# Refining a nanobody against a DUF4240 protein

The starting design was a nanobody (VHH) modelled against a DUF4240 domain-containing protein from Caulobacteraceae. All structures and changes in binding described here were computed, not measured.

Target sequence: MSDAVFWAIVDRSAARADDPDAQLEALRTELEALDAESVAGFIRAFEGQMDRAYSWELWGAGYVAYGGMSDDGFVYFRRWLISRGRADFERLLASPDDLPLLVPTDAEGLEFEEFAYVAVDLWSEKTGDQDPPFGLAADGLGTEPRGRPFQEDPAALAQRYPKTWARFGERPLG

Starting nanobody: QVQLQESGGGLVQAGGSLRLSCAASGNFSRFTPMGWYRQAPGKEREFVAAIFGQYVIEYADSVKGRFTISRDNAKNTVYLQMNSLKPEDTAVYYCASGRDKYWGQGTQVTVSS

Computed backbone of the complex, before any changes:
Amino acid sequence: MSDAVFWAIVDRSAARADDPDAQLEALRTELEALDAESVAGFIRAFEGQMDRAYSWELWGAGYVAYGGMSDDGFVYFRRWLISRGRADFERLLASPDDLPLLVPTDAEGLEFEEFAYVAVDLWSEKTGDQDPPFGLAADGLGTEPRGRPFQEDPAALAQRYPKTWARFGERPLG
Amino acid sequence: QVQLQESGGGLVQAGGSLRLSCAASGNFSRFTPMGWYRQAPGKEREFVAAIFGQYVIEYADSVKGRFTISRDNAKNTVYLQMNSLKPEDTAVYYCASGRDKYWGQGTQVTVSS
């Protein structure tokens, strides 16, 4: 599946981004119309975008916004970012400190674990196979994030992520 | 708001079987993660099994091959089929929704030797 086709599907689901359950159903509706091979192609493309977002710089922005972020939290954060659509995803990869500009004022969290599971669940339904054709994430299985690790102390975080710190540093979501 | 009610616990001999049920009500999605945790006396609550949708399933290593989680979205019910039970499986079993966001009251499972 091409990046353009992948993002067209995700972007249509993002019309429902104000209601996570509605977004999950919209994504499922898009994928239900595809054959199992095309659904597997979507899963591969999703994992490719997850890998592109696997960087220390992006993790640090999420870490500031959430007041800490575990390995699992960073997985769910990147799934959330993909769910926002192509424009927000590419913007944040290029400029991680833009995160506060992408977060709604009433946001309660930056994690969307379930967003990755829709395609895998549907693929298993279509094929009758409970094992996914691919791992949902290869990151954290002995692979280091790209870029330079962030320092966890508040002064260093505020210096590296000044916009994100201004909104969340003293009032994190997590 | 999700409300969870477990049932099906009881006393069983080692090597026996039980089936737990968890009825869910309230604002609830077929994609909401559902699962089972357990807590033995004097121990921390531990993960047992989770299901996302109907086919994406995780198990704790200690129960793989013996326990089966399943989900009936039409009935908003999650099941835990527990086979080849051991005394070590004795615990209060809790149904959970959203990983650890909502909890049921728990059901006692006692496995006698």

Residues are numbered sequentially along each chain, without an antibody numbering scheme.

The nanobody sat on a largely helical, acidic surface. In CDR1, Arg30 formed a salt bridge with target Glu25, and Phe31 lay against target Leu24, Glu25, Arg28 and Val118. In CDR2, Phe52 rested on target Tyr117, while Gln54 and Tyr55 made backbone hydrogen bonds to target Asp121. In CDR3, Arg99 paired with target Glu113.

Each trial made replacements in the template, meaning the best nanobody so far, and was compared with it.

## Trial 1: Position 31

Replacing Phe31 with Glu was predicted to weaken binding, so the template stayed. The variant had no reliable pose. The ring had covered target Leu24 and Val118, and a carboxylate probably suited neither those nonpolar side chains nor the neighbouring Glu25.

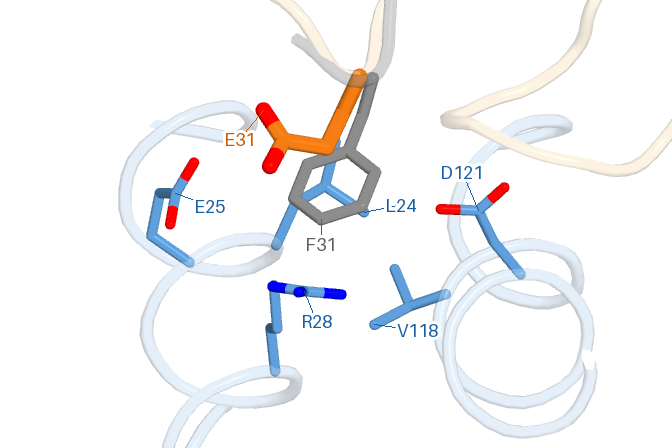
Phe31 to Glu, overlaid on the template's pose near target Leu24, Glu25, Arg28 and Val118, with the old side chain gray, the new one orange and target residues blue. These views use one predicted model apiece and draw its polar contacts as dashes; some don't hold up in repeat predictions, and the text doesn't count them.

## Trial 2: Positions 33, 54, 55 and 56

Pro33 to Asn, Gln54 to Lys, Tyr55 to Asn and Val56 to Met together gave far worse predicted binding and were discarded. Pro33 had touched target Glu114, and the three CDR2 residues had gathered around target Asp121. The variant could not be placed with confidence, and no single replacement could be blamed.

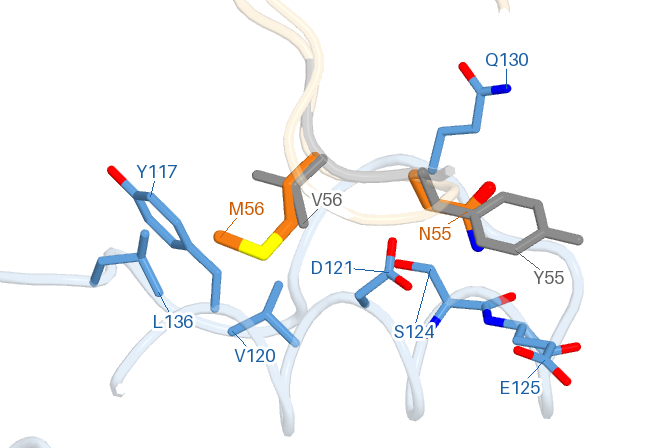
Val56 to Met and Tyr55 to Asn, overlaid on the template's pose by target Val120, Asp121, Ser124 and Glu125.

## Trial 3: Position 52

With Phe52 changed to Tyr, the nanobody was predicted to bind worse, and Phe was kept. The original ring lay against target Tyr117. Tyr adds only a hydroxyl, which may have lacked room or a polar partner, although the new pose was too uncertain to tell.

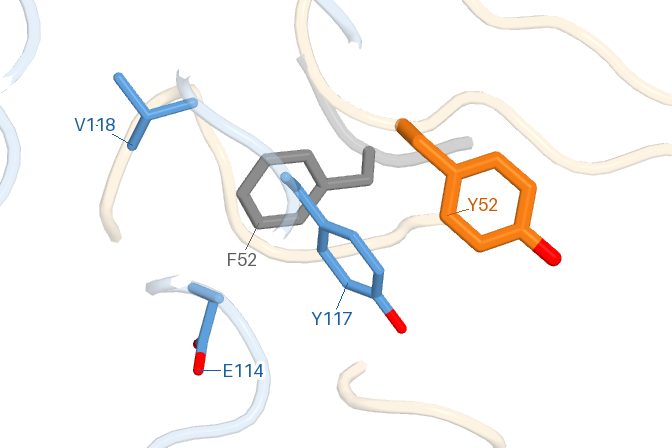
Phe52 to Tyr beside target Glu114, Tyr117 and Val118.

## Trial 4: Position 29

Ser29 to Leu was predicted to bind far worse and was dropped. The small CDR1 serine had rested against target Asp21, and the variant found no dependable pose. A larger, nonpolar side chain may have fitted poorly beside that carboxylate.

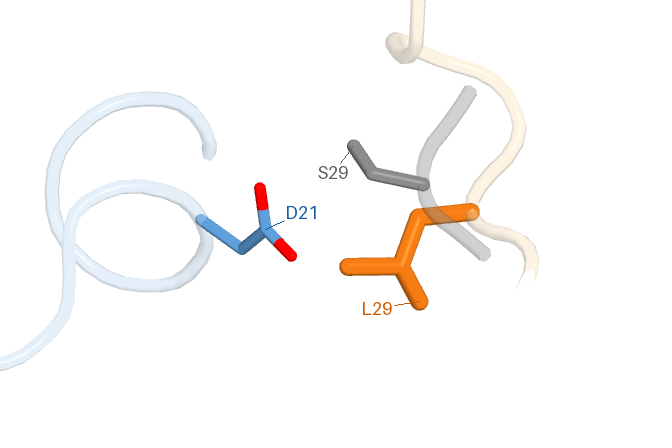
Ser29 to Leu, overlaid on the template's pose next to target Asp21.

## Trial 5: Positions 30, 52, 55 and 56

This trial combined Arg30 to Lys, Phe52 to Tyr, Tyr55 to Asp and Val56 to Ile. Predicted binding was far worse, and the template stood. No trustworthy pose emerged. Tyr52 had already been unfavourable alone, and Asp55 plausibly added repulsion where the old ring had met target Asp121 and Glu125.

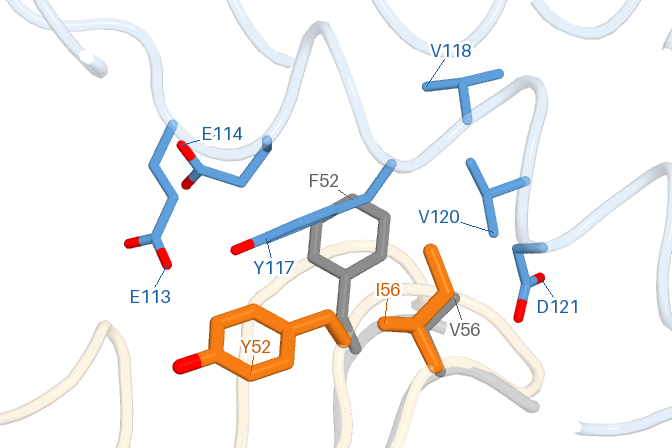
Val56 to Ile and Phe52 to Tyr, overlaid on the template's pose near target Tyr117, Val120 and Asp121.

## Trial 6: Positions 52, 53, 55 and 99

A variant carrying Phe52 to Trp, Gly53 to Leu, Tyr55 to Phe and Arg99 to Lys was predicted to bind far worse and was set aside. Its placement was uncertain. Trp52 and Leu53 both added bulk, near target Tyr117 and Asp121 respectively, so crowding was one possible cause.

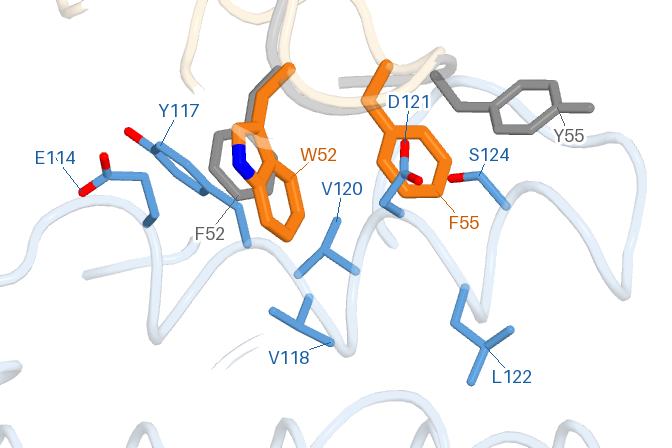
Tyr55 to Phe and Phe52 to Trp, overlaid on the template's pose by target Tyr117, Asp121 and Ser124.

## Trial 7: Position 58

Glu58 to Lys was predicted to bind far better and became the template. This CDR2 glutamate had made no stable contact, whereas the lysine formed a salt bridge with target Glu113 and a hydrogen bond to target Tyr117. Reversing the charge probably relieved repulsion from the acidic surface as well.

The pose also shifted. Arg30 gained a salt bridge with target Glu32, and Phe52 reached target Leu24 and Val118. Meanwhile Phe31 left Val118, and Arg99 lost its pairing with Glu113.

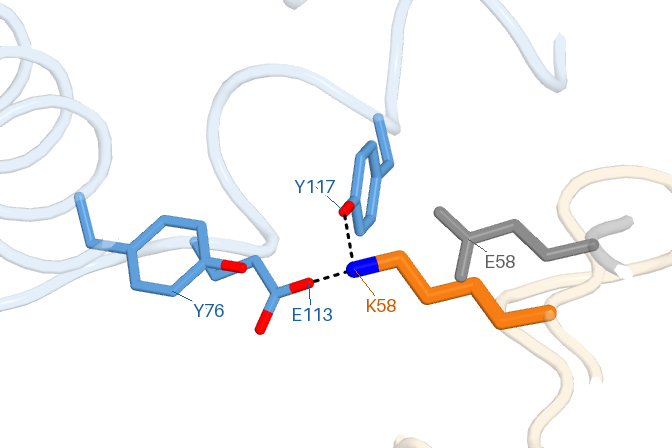
Glu58 to Lys with target Tyr76, Glu113 and Tyr117.

## Trial 8: Positions 29, 31, 55 and 58

Ser29 to Thr, Phe31 to Leu, Tyr55 to Asp and Lys58 to Trp made predicted binding far worse, and none was retained. The pose was unresolved. The set removed two rings from the interface, gave up the lysine that paired with target Glu113 and put an acid near target Asp121. Any of these could have contributed.

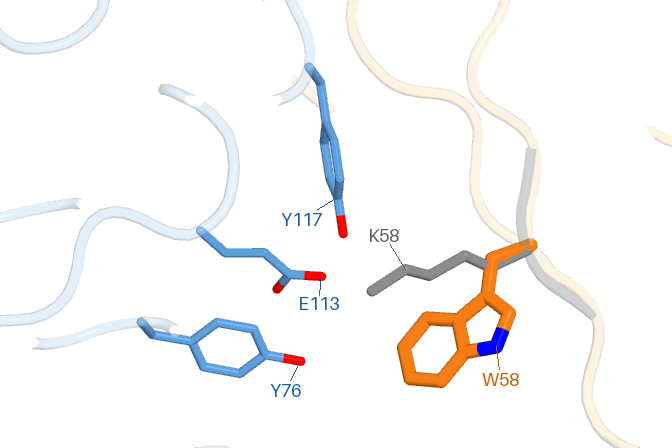
Lys58 to Trp, overlaid on the template's pose near target Tyr76, Glu113 and Tyr117.

## Trial 9: Position 98

Changing Gly98 to Arg left predicted binding about the same, so the template kept Gly. The CDR3 glycine had no lasting contact, while the arginine formed a salt bridge with target Glu113. Lys58 already paired with that glutamate in the template, which may be why another partner added little.

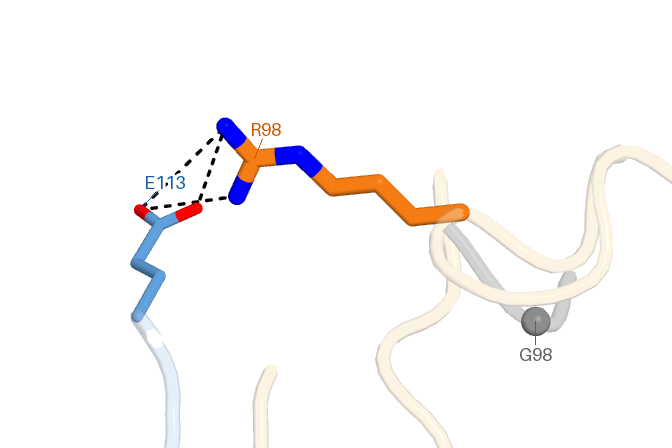
Gly98 to Arg beside target Glu113, with the old nanobody overlaid on the new pose.

## Trial 10: Position 33

The nanobody was predicted to bind better with Pro33 replaced by Met, and this became the template. Proline had touched target Glu114, whereas methionine lay against target Tyr117. Its long, flexible, nonpolar side chain probably made a good partner for that ring. Elsewhere, Phe52 gained contact with target Asp121, and Arg99 stopped packing against Glu114, though it held a salt bridge to it.

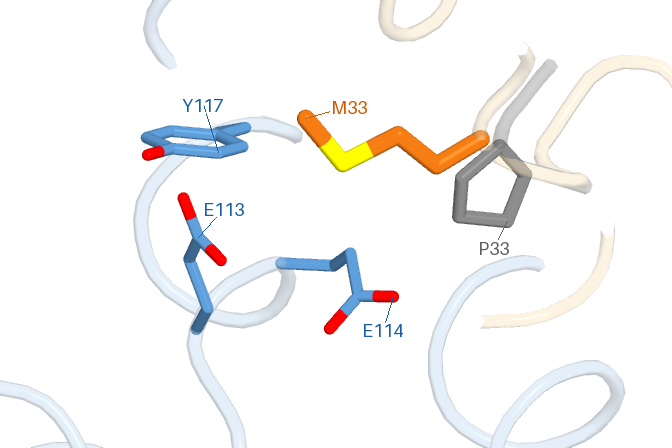
Pro33 to Met among target Glu113, Glu114 and Tyr117.

## Trial 11: Positions 31, 52, 53 and 99

Phe31 to Tyr, Phe52 to Tyr, Gly53 to Leu and Arg99 to Tyr were together predicted to bind far worse, leaving the template unchanged. No convincing pose was found. The set repeated the unfavourable Tyr52 and removed the charge that had paired with target Glu114, so it said little about Tyr31 or Leu53 individually.

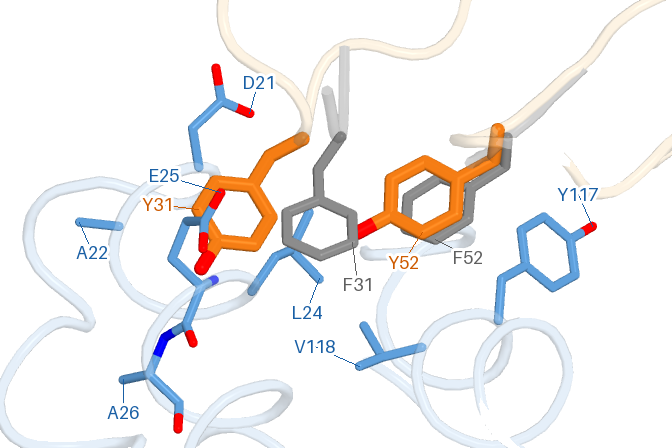
Phe52 to Tyr and Phe31 to Tyr, overlaid on the template's pose near target Leu24, Glu25, Tyr117 and Val118.

## Trial 12: Positions 31, 52, 53 and 55

Combining Phe31 to Glu, Phe52 to Pro, Gly53 to Glu and Tyr55 to His gave far weaker predicted binding, and the variant was rejected. It had no well-defined pose. Phe52 had by now spanned target Glu114, Tyr117, Val118 and Asp121. Losing both phenylalanines while adding two acids probably harmed packing and charge balance alike.

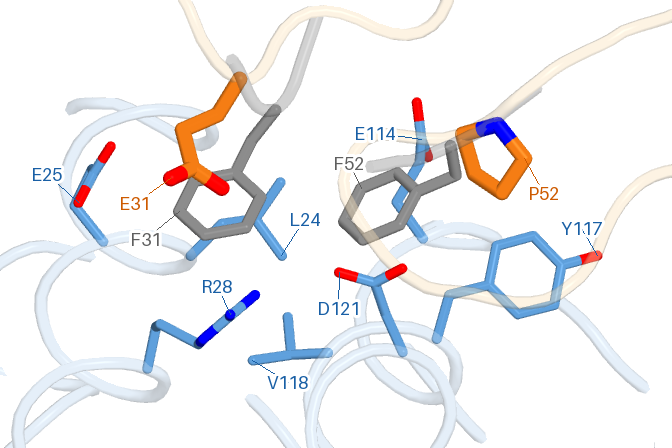
Phe31 to Glu and Phe52 to Pro, overlaid on the template's pose by target Leu24, Arg28, Tyr117 and Val118.

## Trial 13: Position 55

Tyr55 to Phe made no real difference to predicted binding, and Tyr stayed. Phe kept the backbone hydrogen bond to target Asp121 and still lay on Ser124 and Glu125, though it no longer packed against Asp121. Met33 also picked up target Glu114. The hydroxyl at position 55 therefore seemed dispensable.

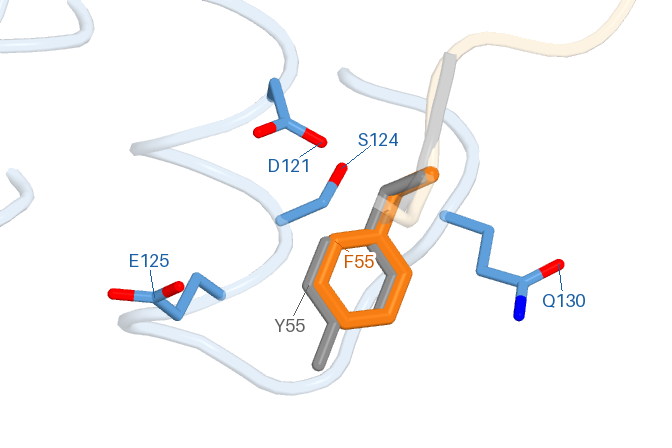
Tyr55 to Phe alongside target Asp121, Ser124, Glu125 and Gln130.

## Trial 14: Positions 29, 31, 98 and 100

Ser29 to Thr, Phe31 to Tyr, Gly98 to Arg and Asp100 to Thr improved predicted binding, and all four entered the template. Tyr31 kept the old ring's contacts with target Leu24, Glu25 and Arg28, reached Val118 and added a hydrogen bond to Arg28. Arg98 paired with target Glu113, while neither threonine made a stable contact.

Elsewhere, Arg99 gained a salt bridge with target Asp21, Arg30 settled against target Arg28, and Met33 touched target Glu114. Tyr31 and the more positive CDR3 were both plausible contributors, but the credit could not be divided. Arg98 alone had been neutral on an earlier template.

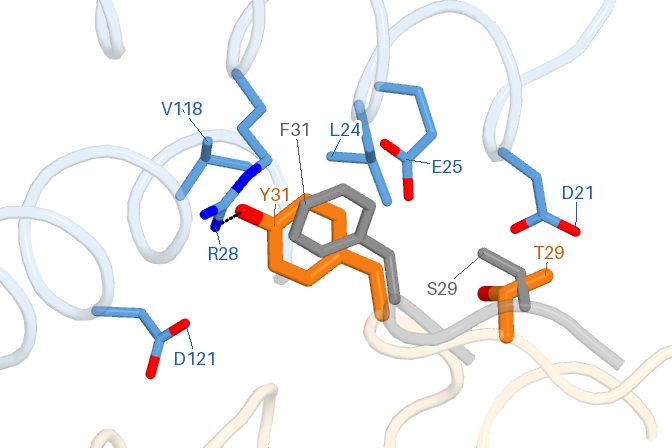
Phe31 to Tyr and Ser29 to Thr near target Asp21, Leu24, Glu25, Arg28 and Val118.

## Trial 15: Position 53

Predicted binding fell when Gly53 was replaced with Glu, so Gly remained. Glycine had only grazed target Asp121, but glutamate pressed against it, probably causing repulsion. Arg30 lost its salt bridge with target Glu25, and Tyr31 lost both its hydrogen bond to target Arg28 and its contact with Val118. New contacts from Thr29 to target Asp21, and from Tyr55 to target Tyr117 and Val120, apparently did not compensate.

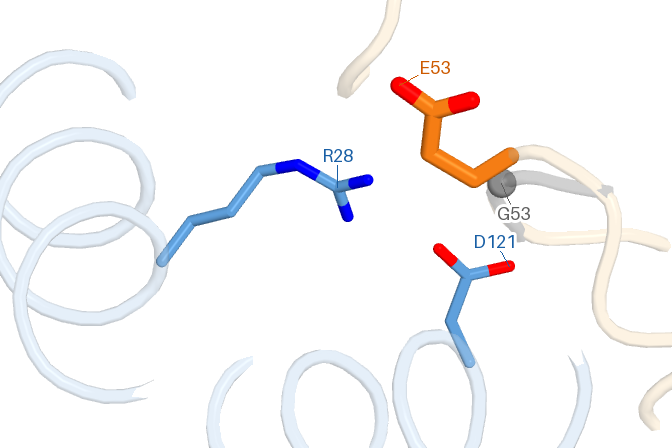
Gly53 to Glu with target Arg28 and Asp121.

## Trial 16: Position 58

Lys58 to Tyr was predicted to bind about as well as the template, which kept Lys. The lysine's salt bridge with target Glu113 and hydrogen bonds to target Tyr76 and Tyr117 gave way to ring packing on Tyr117. That packing may have offset the loss, especially with Arg98 available for Glu113. The result also suggested that much of the gain in trial 7 came from removing the acid.

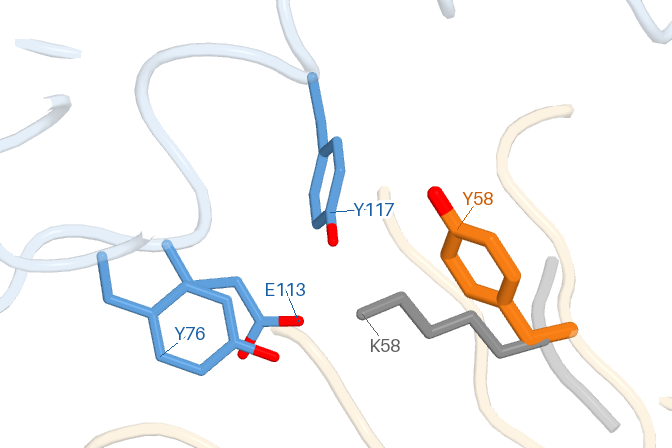
Lys58 to Tyr beside target Tyr76, Glu113 and Tyr117.

## Trial 17: Positions 31, 55, 56 and 99

With Tyr31 to Phe, Tyr55 to Arg, Val56 to Met and Arg99 to Val, the nanobody was predicted to bind far worse, and the template was kept. Phe31 lacked the hydrogen bond to target Arg28 and the contact with Val118. Val99 gave up the salt bridges with target Asp21 and Glu114 and merely brushed the latter. Arg30 also stopped packing on target Arg28, as did Phe52 on target Asp121.

Arg55 did gain a salt bridge with target Asp129, and Met56 a backbone hydrogen bond to Asp121. The losses apparently outweighed these, though none was tested separately.

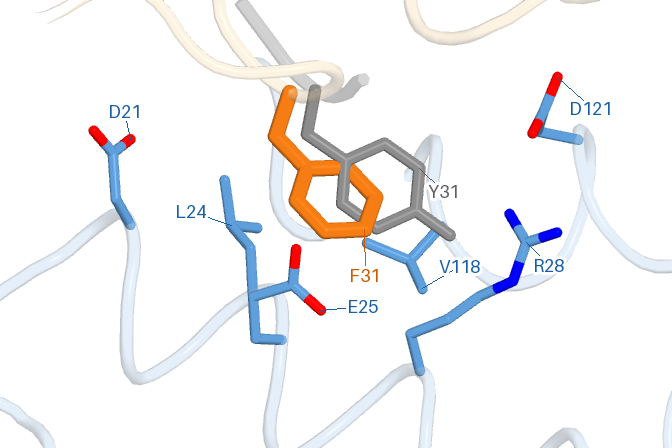
Tyr31 to Phe near target Leu24, Glu25, Arg28 and Val118.

## The resulting design

The best design overall came from trial 14. It carried Ser29 to Thr, Phe31 to Tyr, Pro33 to Met, Glu58 to Lys, Gly98 to Arg and Asp100 to Thr. It was predicted to bind far better than the starting nanobody, with a confidently modelled interface.

Final nanobody: QVQLQESGGGLVQAGGSLRLSCAASGNFTRYTMMGWYRQAPGKEREFVAAIFGQYVIKYADSVKGRFTISRDNAKNTVYLQMNSLKPEDTAVYYCASRRTKYWGQGTQVTVSS

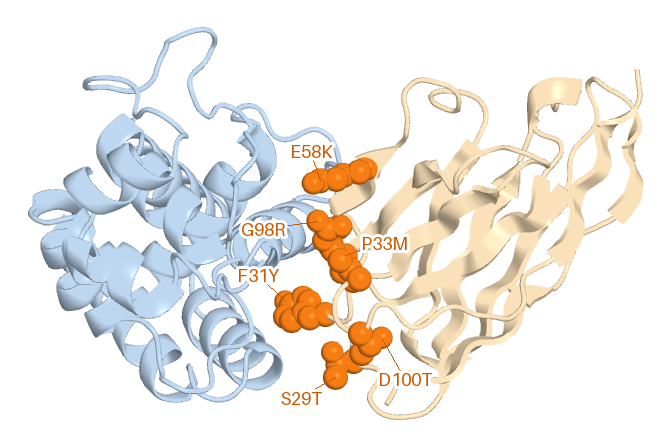
The final complex, with the target pale blue, the nanobody pale orange and side chains that differ from the start shown as orange spheres.

## What this target wants from a binder

The predictions favoured aromatic and nonpolar side chains against the target's helices. Binder position 31 suited a ring over target Leu24 and Val118, with Tyr also able to hydrogen-bond to Arg28. Phe52, Met33 and Val56 surrounded target Tyr117. Position 55 accepted Tyr or Phe, and along with Gln54 it held target Asp121 through backbone hydrogen bonds.

Around this core, the preferred design met acids with bases: Arg30 faced target Glu25, Lys58 and Arg98 faced Glu113, and Arg99 faced Asp21 and Glu114. An extra salt bridge did not guarantee a predicted gain, however, and Tyr served about as well as Lys at position 58.

The predictions argued against Glu at binder positions 31, 53 and 58, Tyr at 52 and Leu at 29. They favoured keeping position 29 small and polar, leaving Gly53 in place and adding no negative charge where the binder faces this acidic surface.